# Antibody substitutions against a HigA-family antidote protein

Target, from Verrucomicrobiae: MNLKTNPAAGLIHDELEARGIAASRAAEGMHIPRSRLSDIFGGRKGVSVDTALRIERYLGISASLLMRLQADFDLSKATREKGAELKRTIKPLTV

Starting antibody Fv: VH: EVQLLESGGGLVQPGGSLRLSCAASGFTFGQSSMAWVRQAPGKGLEWVSRIGFSGYYTHYADSVKGRFTISRDNSKNTLYLQMNSLRAEDTAVYYCAGNGEDPLYGDESSNGRTLAHWGQGTLVTVSS VL: DIQMTQSPSSLSASVGDRVTITCRASQSISDDLAWYQQKPGKAPKLLIYKASNLQTGVPSRFSGSGSGTEFSLTISGLQPDDFATYYCQQNKLPPATFGQGTKVEIK

Computed backbone of the complex, before any changes:
């Protein structure tokens, strides 16, 4: 999968927009720095477990779902950045 | 520069199906809400459907609900409209459109809730 | 659904005129109103967002005002390029309905 943007970030963004909640007020309600949400939506940070739990409490989005979406993005990014090197240096185990 | 290029329009019989595509470039597609707007010949603009960043949040006009499905593929920078059970009244030019600045980052004066980017449209004709 | 009613349906005007187009919502939409210009055979173009903010690249002779249910678009010193059809749109609640349009024609 070639994920160019973080699907966890997109889901959180869409939920806030659907409820009409400004990002600054959501950050206050979740007791996180305002910059953390902007960094997540801008692609500079991923969603940590702690942030996922706060989002679940505040918005009702499953933290488990957020963490799976985050893992999909991390894997896609790492494959683009390291995939060729890993193929060169690590041989598949033969039976 | 932002470009939106619609395709997939054409002539189809009533009850038929078409799939419209919109190829996007010049902006971060996965961070823009997208819409379809249509215009019947000689008539005004009609909002058809909208989809959020993630693809999980969709909205439809009552006239198309249950027949049309909006979707997006953020890995291909492409917006879609699947149109089923087409009727003569669905005949229109269909525009792909994108929101401006993200309203969650902007202040009250941002254009993030408006359709700042438009394609040139693709004609769908539903006729026997 | 929120109904958007534009007035007038059409108007004739001369270069240099001041024209005003109105748009009324069937319920309050705060300032969540946009104005678009469309020329024949072309896609619409965003002119005004959030009722009164001029989109980048739009001439300053265009202005918007209003809030709640009553809104207007004013063109001060009409130019040949301004003969087009104008639409308002509410974007407070889906479906994000358009007005029926106002055609501005050469007198």
């Amino acid at each position: 999968m070639n994920l160019k943007t973080n699907p966890a970030a997109g889901l959180i963004h869409d939920e806030l927009e659907a409820r009409g909640i400004a990002a600054s007020r959501a950050a206050e309600g979740m007791h996180i720095p305002r910059s953390r949400l902007s960094d997540i939506f801008g692609g500079r940070k991923g969603v940590s477990v702690d942030t996922a739990l706060r989002i679940e409490r505040y918005l009702g989005i499953s933290a488990s779902l957020l963490m799976r979406l985050q893992a999909d993005f991390d894997l896609s990014k790492a494959t683009r950045e390291k995939g060729a090197e890993l193929k060169r240096t690590i041989k598949p185990l033969t039976v | 520069e932002v470009q939106l290029l619609e395709s997939g329009g054409g002539l189809v019989q009533p009850g038929g199906s078409l799939r419209l595509s919109c190829a996007a470039s010049g902006f971060t597609f996965g961070q823009s809400s997208m819409a379809w707007v249509r215009q019947a010949p000689g008539k005004g603009l009609e909002w058809v459907s909208r989809i959020g960043f993630s693809g999980y949040y969709t909205h439809y006009a009552d006239s198309v609900k249950g027949r049309f499905t909006i979707s997006r593929d953020n890995s291909k920078n492409t917006l879609y409209l699947q149109m089923n059970s087409l009727r003569a009244e669905d005949t229109a030019v269909y525009y792909c459109a994108g929101n401006g600045e993200d309203p969650l980052y902007g202040d009250e004066s941002s254009n993030g809730r408006t359709l700042a980017h438009w394609g040139q449209g693709t004609l769908v004709t539903v006729s026997s | 659904d929120i109904q958007m009613t534009q007035s007038p349906s059409s108007l004739s005007a001369s270069v240099g005129d001041r024209v005003t187009i109105t748009c009324r919502a069937s319920q309050s939409i705060s300032d969540d109103l946009a104005w678009y210009q469309q020329k024949p055979g072309k896609a619409p173009k965003l002119l005004i967002y959030k009722a009164s903010n001029l989109q980048t690249g739009v001439p300053s002779r265009f202005s918007g005002s209003g809030s709640g249910t009553e809104f207007s678009l004013t063109i001060s010193g009409l130019q040949p390029d301004d003969f087009a059809t104008y639409y308002c749109q509410q974007n407070k609640l889906p479906p994000a309905t358009f007005g029926q349009g106002t055609k501005v024609e050469i007198k």

H: and L: mark the antibody's heavy and light chains, each numbered sequentially; unprefixed residues are the target's. All structures and outcomes here are computed rather than measured.

The site centers on the helix spanning G10 to A18. Initially, H:F53, H:S54, H:Y56 and H:Y57 of CDR-H2 line it, H:R50 forms a salt bridge with E17, and H:Q31 hydrogen-bonds to the F41 backbone. Each mutant is compared with the parent, the best design so far.

## H:F53R and H:Y56F

Problem: Is this mutant worth pursuing for binding?

Solution: Yes, it is predicted to bind better and becomes the parent. Arginine keeps phenylalanine's packing on G10 and H13 and its backbone hydrogen bond to D14, while adding a hydrogen bond to H13. H:Q31 gains one to the G42 backbone. These may outweigh the reduced contact of H:F56 with L11.

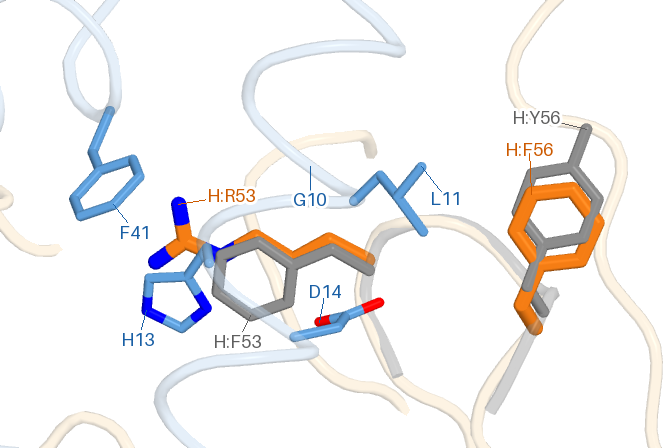
H:F53R and H:Y56F near L11, H13 and D14, with old side chains gray, new ones orange and target residues blue. Only one of the repeated predictions is pictured each time, with dashes for its possible hydrogen bonds; a bond that most other predictions lack is treated as absent in the text.

## H:S54L and H:Y57K

Problem: Would I regret ordering this mutant?

Solution: Probably; predicted binding is far worse. No reliable pose emerges. The parent's H:S54 hydrogen-bonds to D14, while H:Y57 lies along the helix and hydrogen-bonds to E15. Leucine lacks serine's hydroxyl and lysine lacks tyrosine's ring; either loss could matter.

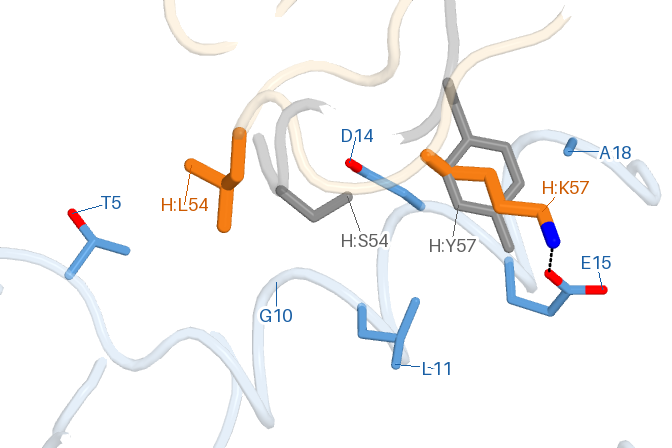
H:S54L and H:Y57K near L11, D14, E15 and A18.

## H:S54N and H:Y57F

Problem: Would these substitutions make binding worse or better?

Solution: Far worse, by prediction. The binder's placement is again uncertain. Although milder, these changes remove the hydroxyls facing D14 and E15, suggesting that polarity at H:54 and a ring at H:57 are not enough.

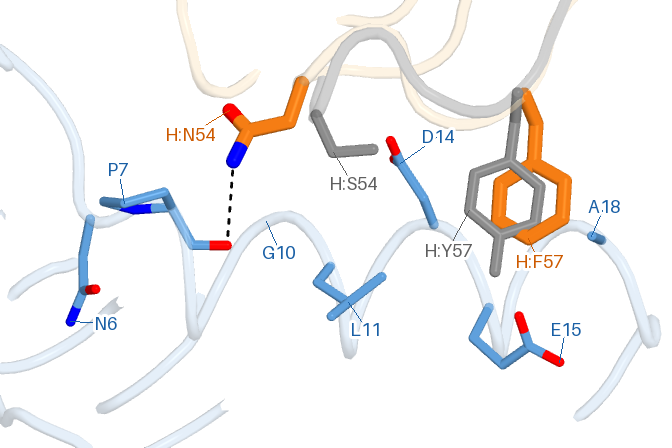
H:S54N and H:Y57F near D14, E15 and A18.

## H:G52H, H:G55S and H:R113G

Problem: Does this mutant bind worse than the parent?

Solution: Yes, it is predicted to be far worse. No dependable complex results. The original glycines graze D14, so side chains there may crowd the helix or distort CDR-H2. The loss of H:R113's charge near E17 could also contribute.

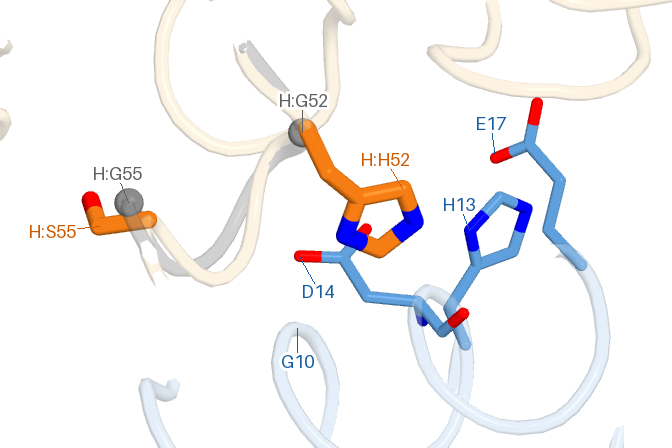
H:G52H and H:G55S overlaid on the parent's pose near D14 and E17.

## H:L104F and H:R113N

Problem: Is this pair worth pursuing?

Solution: Not for binding, which is predicted to be about unchanged. In CDR-H3, leucine's packing on H13 and F41 gives way to phenylalanine brushing A23. H:113 only skims E17 either way. Neither original side chain seems essential in this parent.

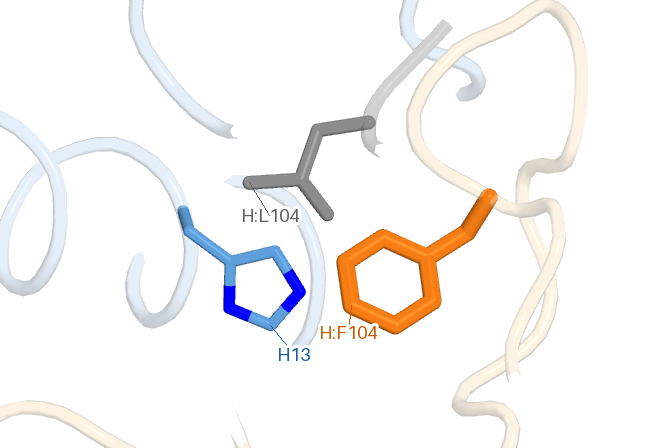
H:L104F near H13, with the parent overlaid on the mutant's pose.

## H:R53I, H:S54W and H:F56L

Problem: Is this an order I would regret?

Solution: Probably; modelled binding drops sharply. No convincing pose is found. Isoleucine cannot reproduce arginine's hydrogen bond to H13, and tryptophan may be too bulky for serine's place beside L11 and D14. Leucine's effect near L11 cannot be separated from theirs.

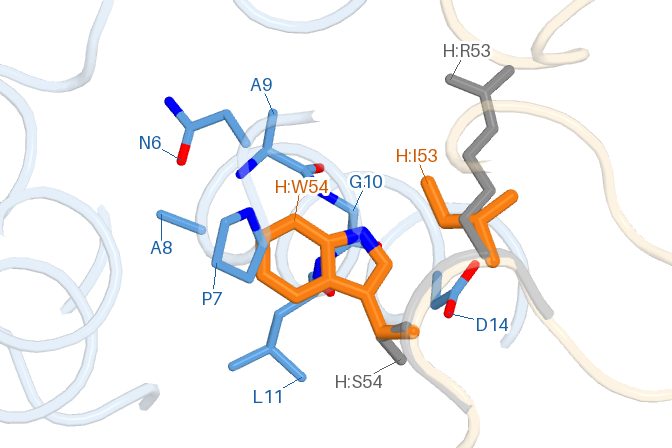
H:R53I and H:S54W overlaid on the parent's pose near G10, L11 and D14.

## H:Y57R and H:L104W

Problem: Would this pair weaken or strengthen binding?

Solution: Neither; the prediction is about level. Arginine keeps the packing on D14 and A18 and forms a salt bridge with E15, but approaches the like-charged R19. Tryptophan leaves H13 and F41 for A23, S24, R34, L37 and S38. Gains and costs may cancel.

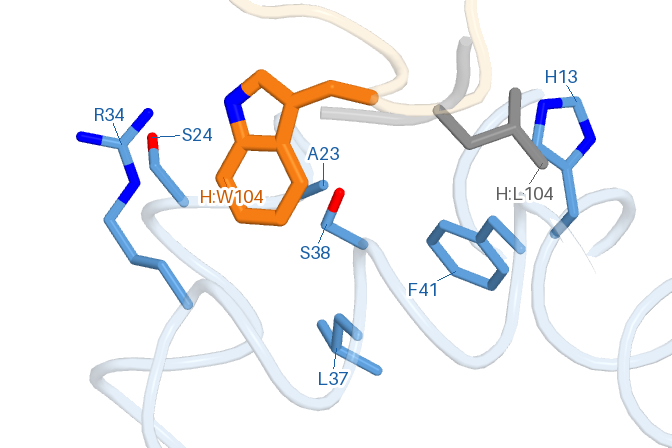
H:L104W near A23, S24, R34, L37 and S38.

## H:S33K, H:R53L and H:Y105F

Problem: Is this mutant a worse binder than the parent?

Solution: No, it is predicted to be roughly equivalent. Lysine in CDR-H1 forms a salt bridge with E17 and a hydrogen bond to H13, while H:F105 packs on H13, A23 and F41. These may offset the hydrogen bonds lost from H:53 to H13 and from H:Q31 to G42.

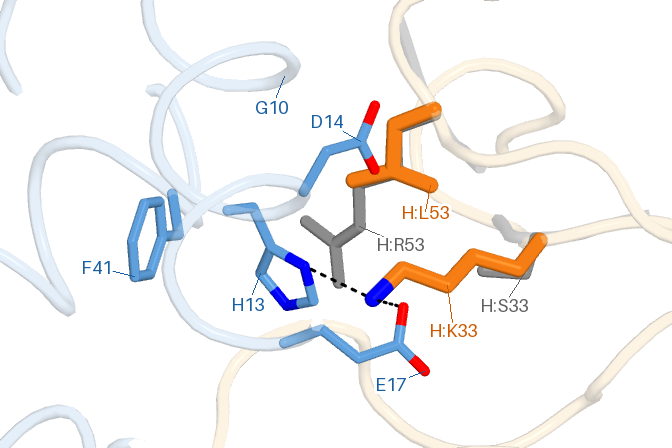
H:S33K and H:R53L near H13, D14 and E17.

## H:Q31Y and H:R53L

Problem: Is this combination worth taking further?

Solution: No, it is expected to bind worse. Tyrosine packs on T5, giving up glutamine's hydrogen bonds to the F41 and G42 backbone. Leucine preserves arginine's packing but loses its bond to H13, this time apparently without compensation.

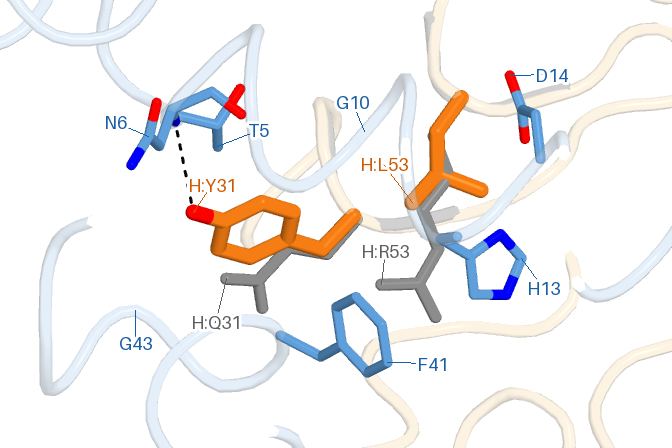
H:Q31Y and H:R53L near T5, H13 and F41.

## H:L104V and H:S109G

Problem: Would I regret ordering these substitutions?

Solution: No, predicted binding improves, and this becomes the parent. Valine only brushes A23 and F41, where leucine packs on H13 and F41, and H:109 has no lasting contact either way. H:R113 now packs on E17. Smaller residues may let CDR-H3 settle differently.

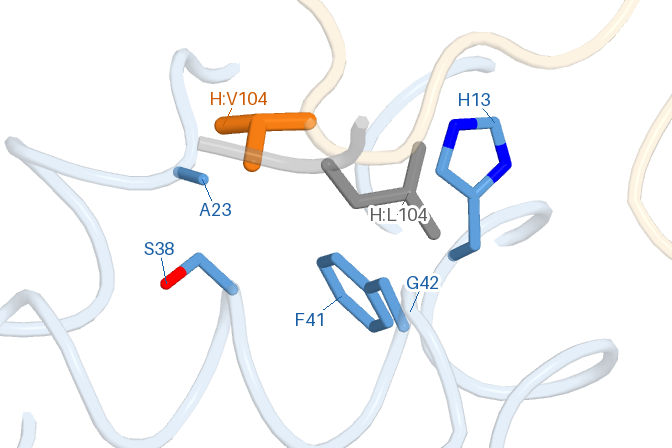
H:L104V near H13, A23 and F41.

## H:Q31E and H:N111I

Problem: Would binding get worse or better?

Solution: Worse, in the prediction. Glutamate still packs on G42 but loses the hydrogen bonds to the F41 and G42 backbone, plausibly because it cannot donate to carbonyls. Isoleucine merely grazes E17, and a new salt bridge between H:D107 and R34 apparently falls short of compensating.

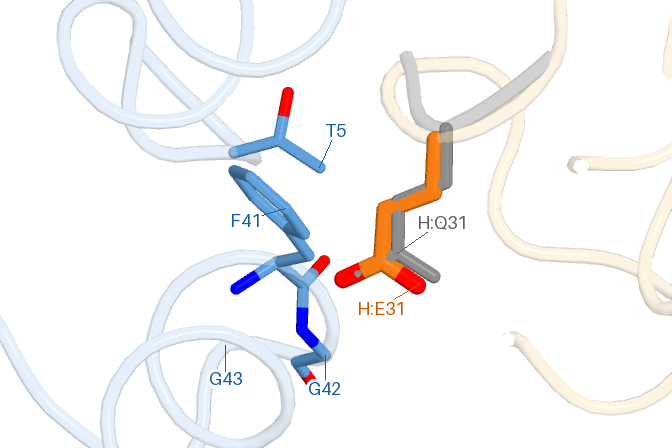
H:Q31E near F41, G42 and G43.

## H:F56Y and H:Y105F

Problem: Does this pair bind worse than the parent?

Solution: Yes, modelled binding is worse. H:56 loses its packing on L11 in this parent. H:105 trades a backbone hydrogen bond with A23 for contacts with R34 and S38, and H:R113 loses its salt bridge with E17. Adding one hydroxyl and removing another may shift both loops.

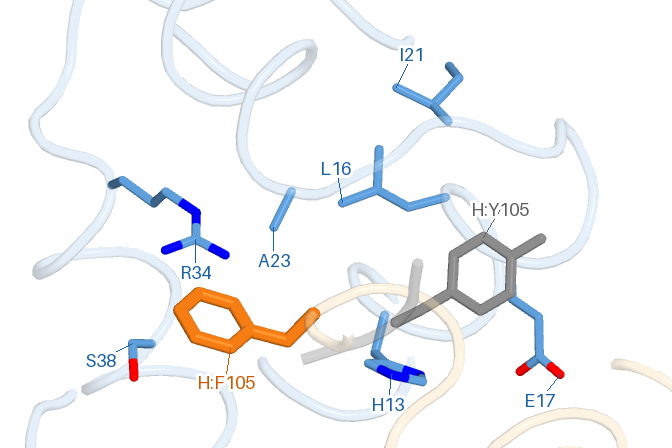
H:Y105F near A23, R34 and S38.

## H:S54R and H:Y105H

Problem: Does this mutant merit pursuing?

Solution: No, it is predicted to bind far worse. It has no trustworthy pose. Arginine could complement D14's charge, but probably fits poorly in serine's place. Histidine might also disturb the backbone pairing of H:105 with A23.

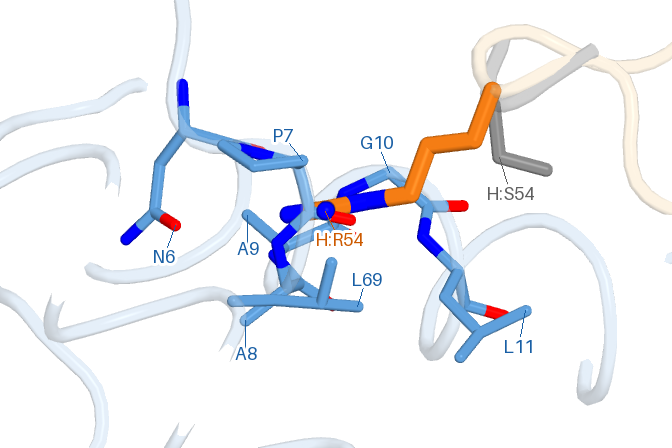
H:S54R overlaid on the parent's pose near G10 and L11.

## H:N111I, H:L115A and L:P94Y

Problem: Would I regret ordering this combination?

Solution: No, computed binding improves, making this the parent. Tyrosine in CDR-L3 hydrogen-bonds to E17, where proline has no steady contact. Neither heavy-chain position makes sustained contact, yet H:P103 now packs on F41 and H:D107 hydrogen-bonds to the S24 backbone. Both the new tyrosine and a reshaped CDR-H3 may contribute.

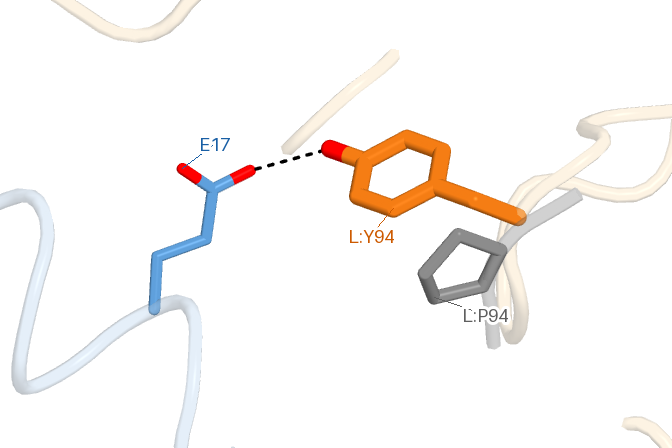
L:P94Y near E17.

## H:G30D and H:G106D

Problem: Would these substitutions hurt or help binding?

Solution: They are predicted to hurt it greatly. H:D30 gains a hydrogen bond to T5, and H:D106 skims A23 and S24. However, H:R53 loses its bond to H13, H:D107 its bond to the S24 backbone, and H:P103 its packing on F41. Replacing flexible glycines with charged residues may displace the loops.

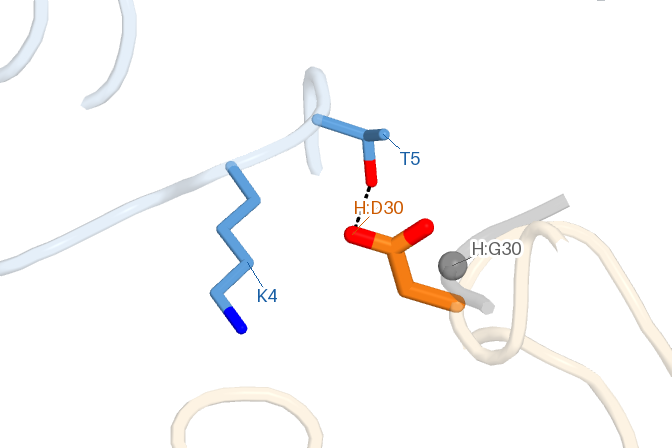
H:G30D near K4 and T5.

## The best design

The best design carries H:F53R, H:Y56F, H:L104V, H:S109G, H:N111I, H:L115A and L:P94Y. It is predicted to bind far better than the start, with a confidently modelled interface.

Final sequence: VH: EVQLLESGGGLVQPGGSLRLSCAASGFTFGQSSMAWVRQAPGKGLEWVSRIGRSGFYTHYADSVKGRFTISRDNSKNTLYLQMNSLRAEDTAVYYCAGNGEDPVYGDEGSIGRTAAHWGQGTLVTVSS VL: DIQMTQSPSSLSASVGDRVTITCRASQSISDDLAWYQQKPGKAPKLLIYKASNLQTGVPSRFSGSGSGTEFSLTISGLQPDDFATYYCQQNKLYPATFGQGTKVEIK

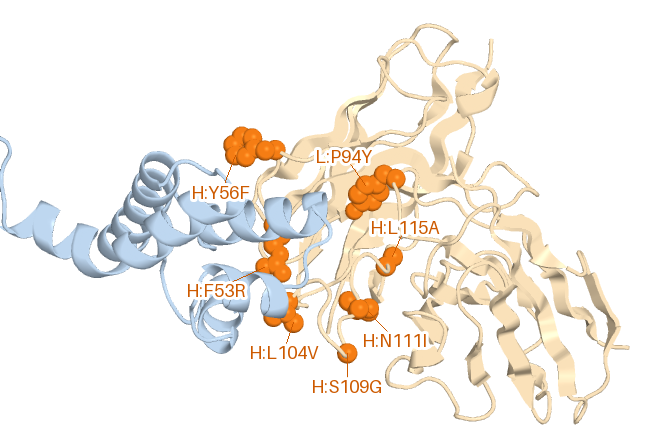
The final complex, with the target pale blue, the binder pale orange and substituted side chains as orange spheres.

## What this target wants

Because substitutions come in groups, individual preferences are inferences. The predictions favor polar partners for the helix's acidic residues: a small serine at H:54 for D14, tyrosine at H:57 for E15 (arginine appears tolerated), and H:R50, H:R113 and L:Y94 around E17. They also favor arginine at H:53, packing and hydrogen-bonding at H13, and a donor such as H:Q31 for the F41 and G42 backbone.

In CDR-H3, the favored arrangement has a compact valine at H:104, H:P103 against F41, H:Y105 lying across L16, E17, G20 and I21, and H:D107 bonding to S24.

The predictions argue against enlarging H:S54 or removing H:Q31's amide, and urge caution with the glycines at H:30, H:52, H:55 and H:106. A new salt bridge or hydrogen bond does not guarantee better predicted binding, especially when established contacts are lost.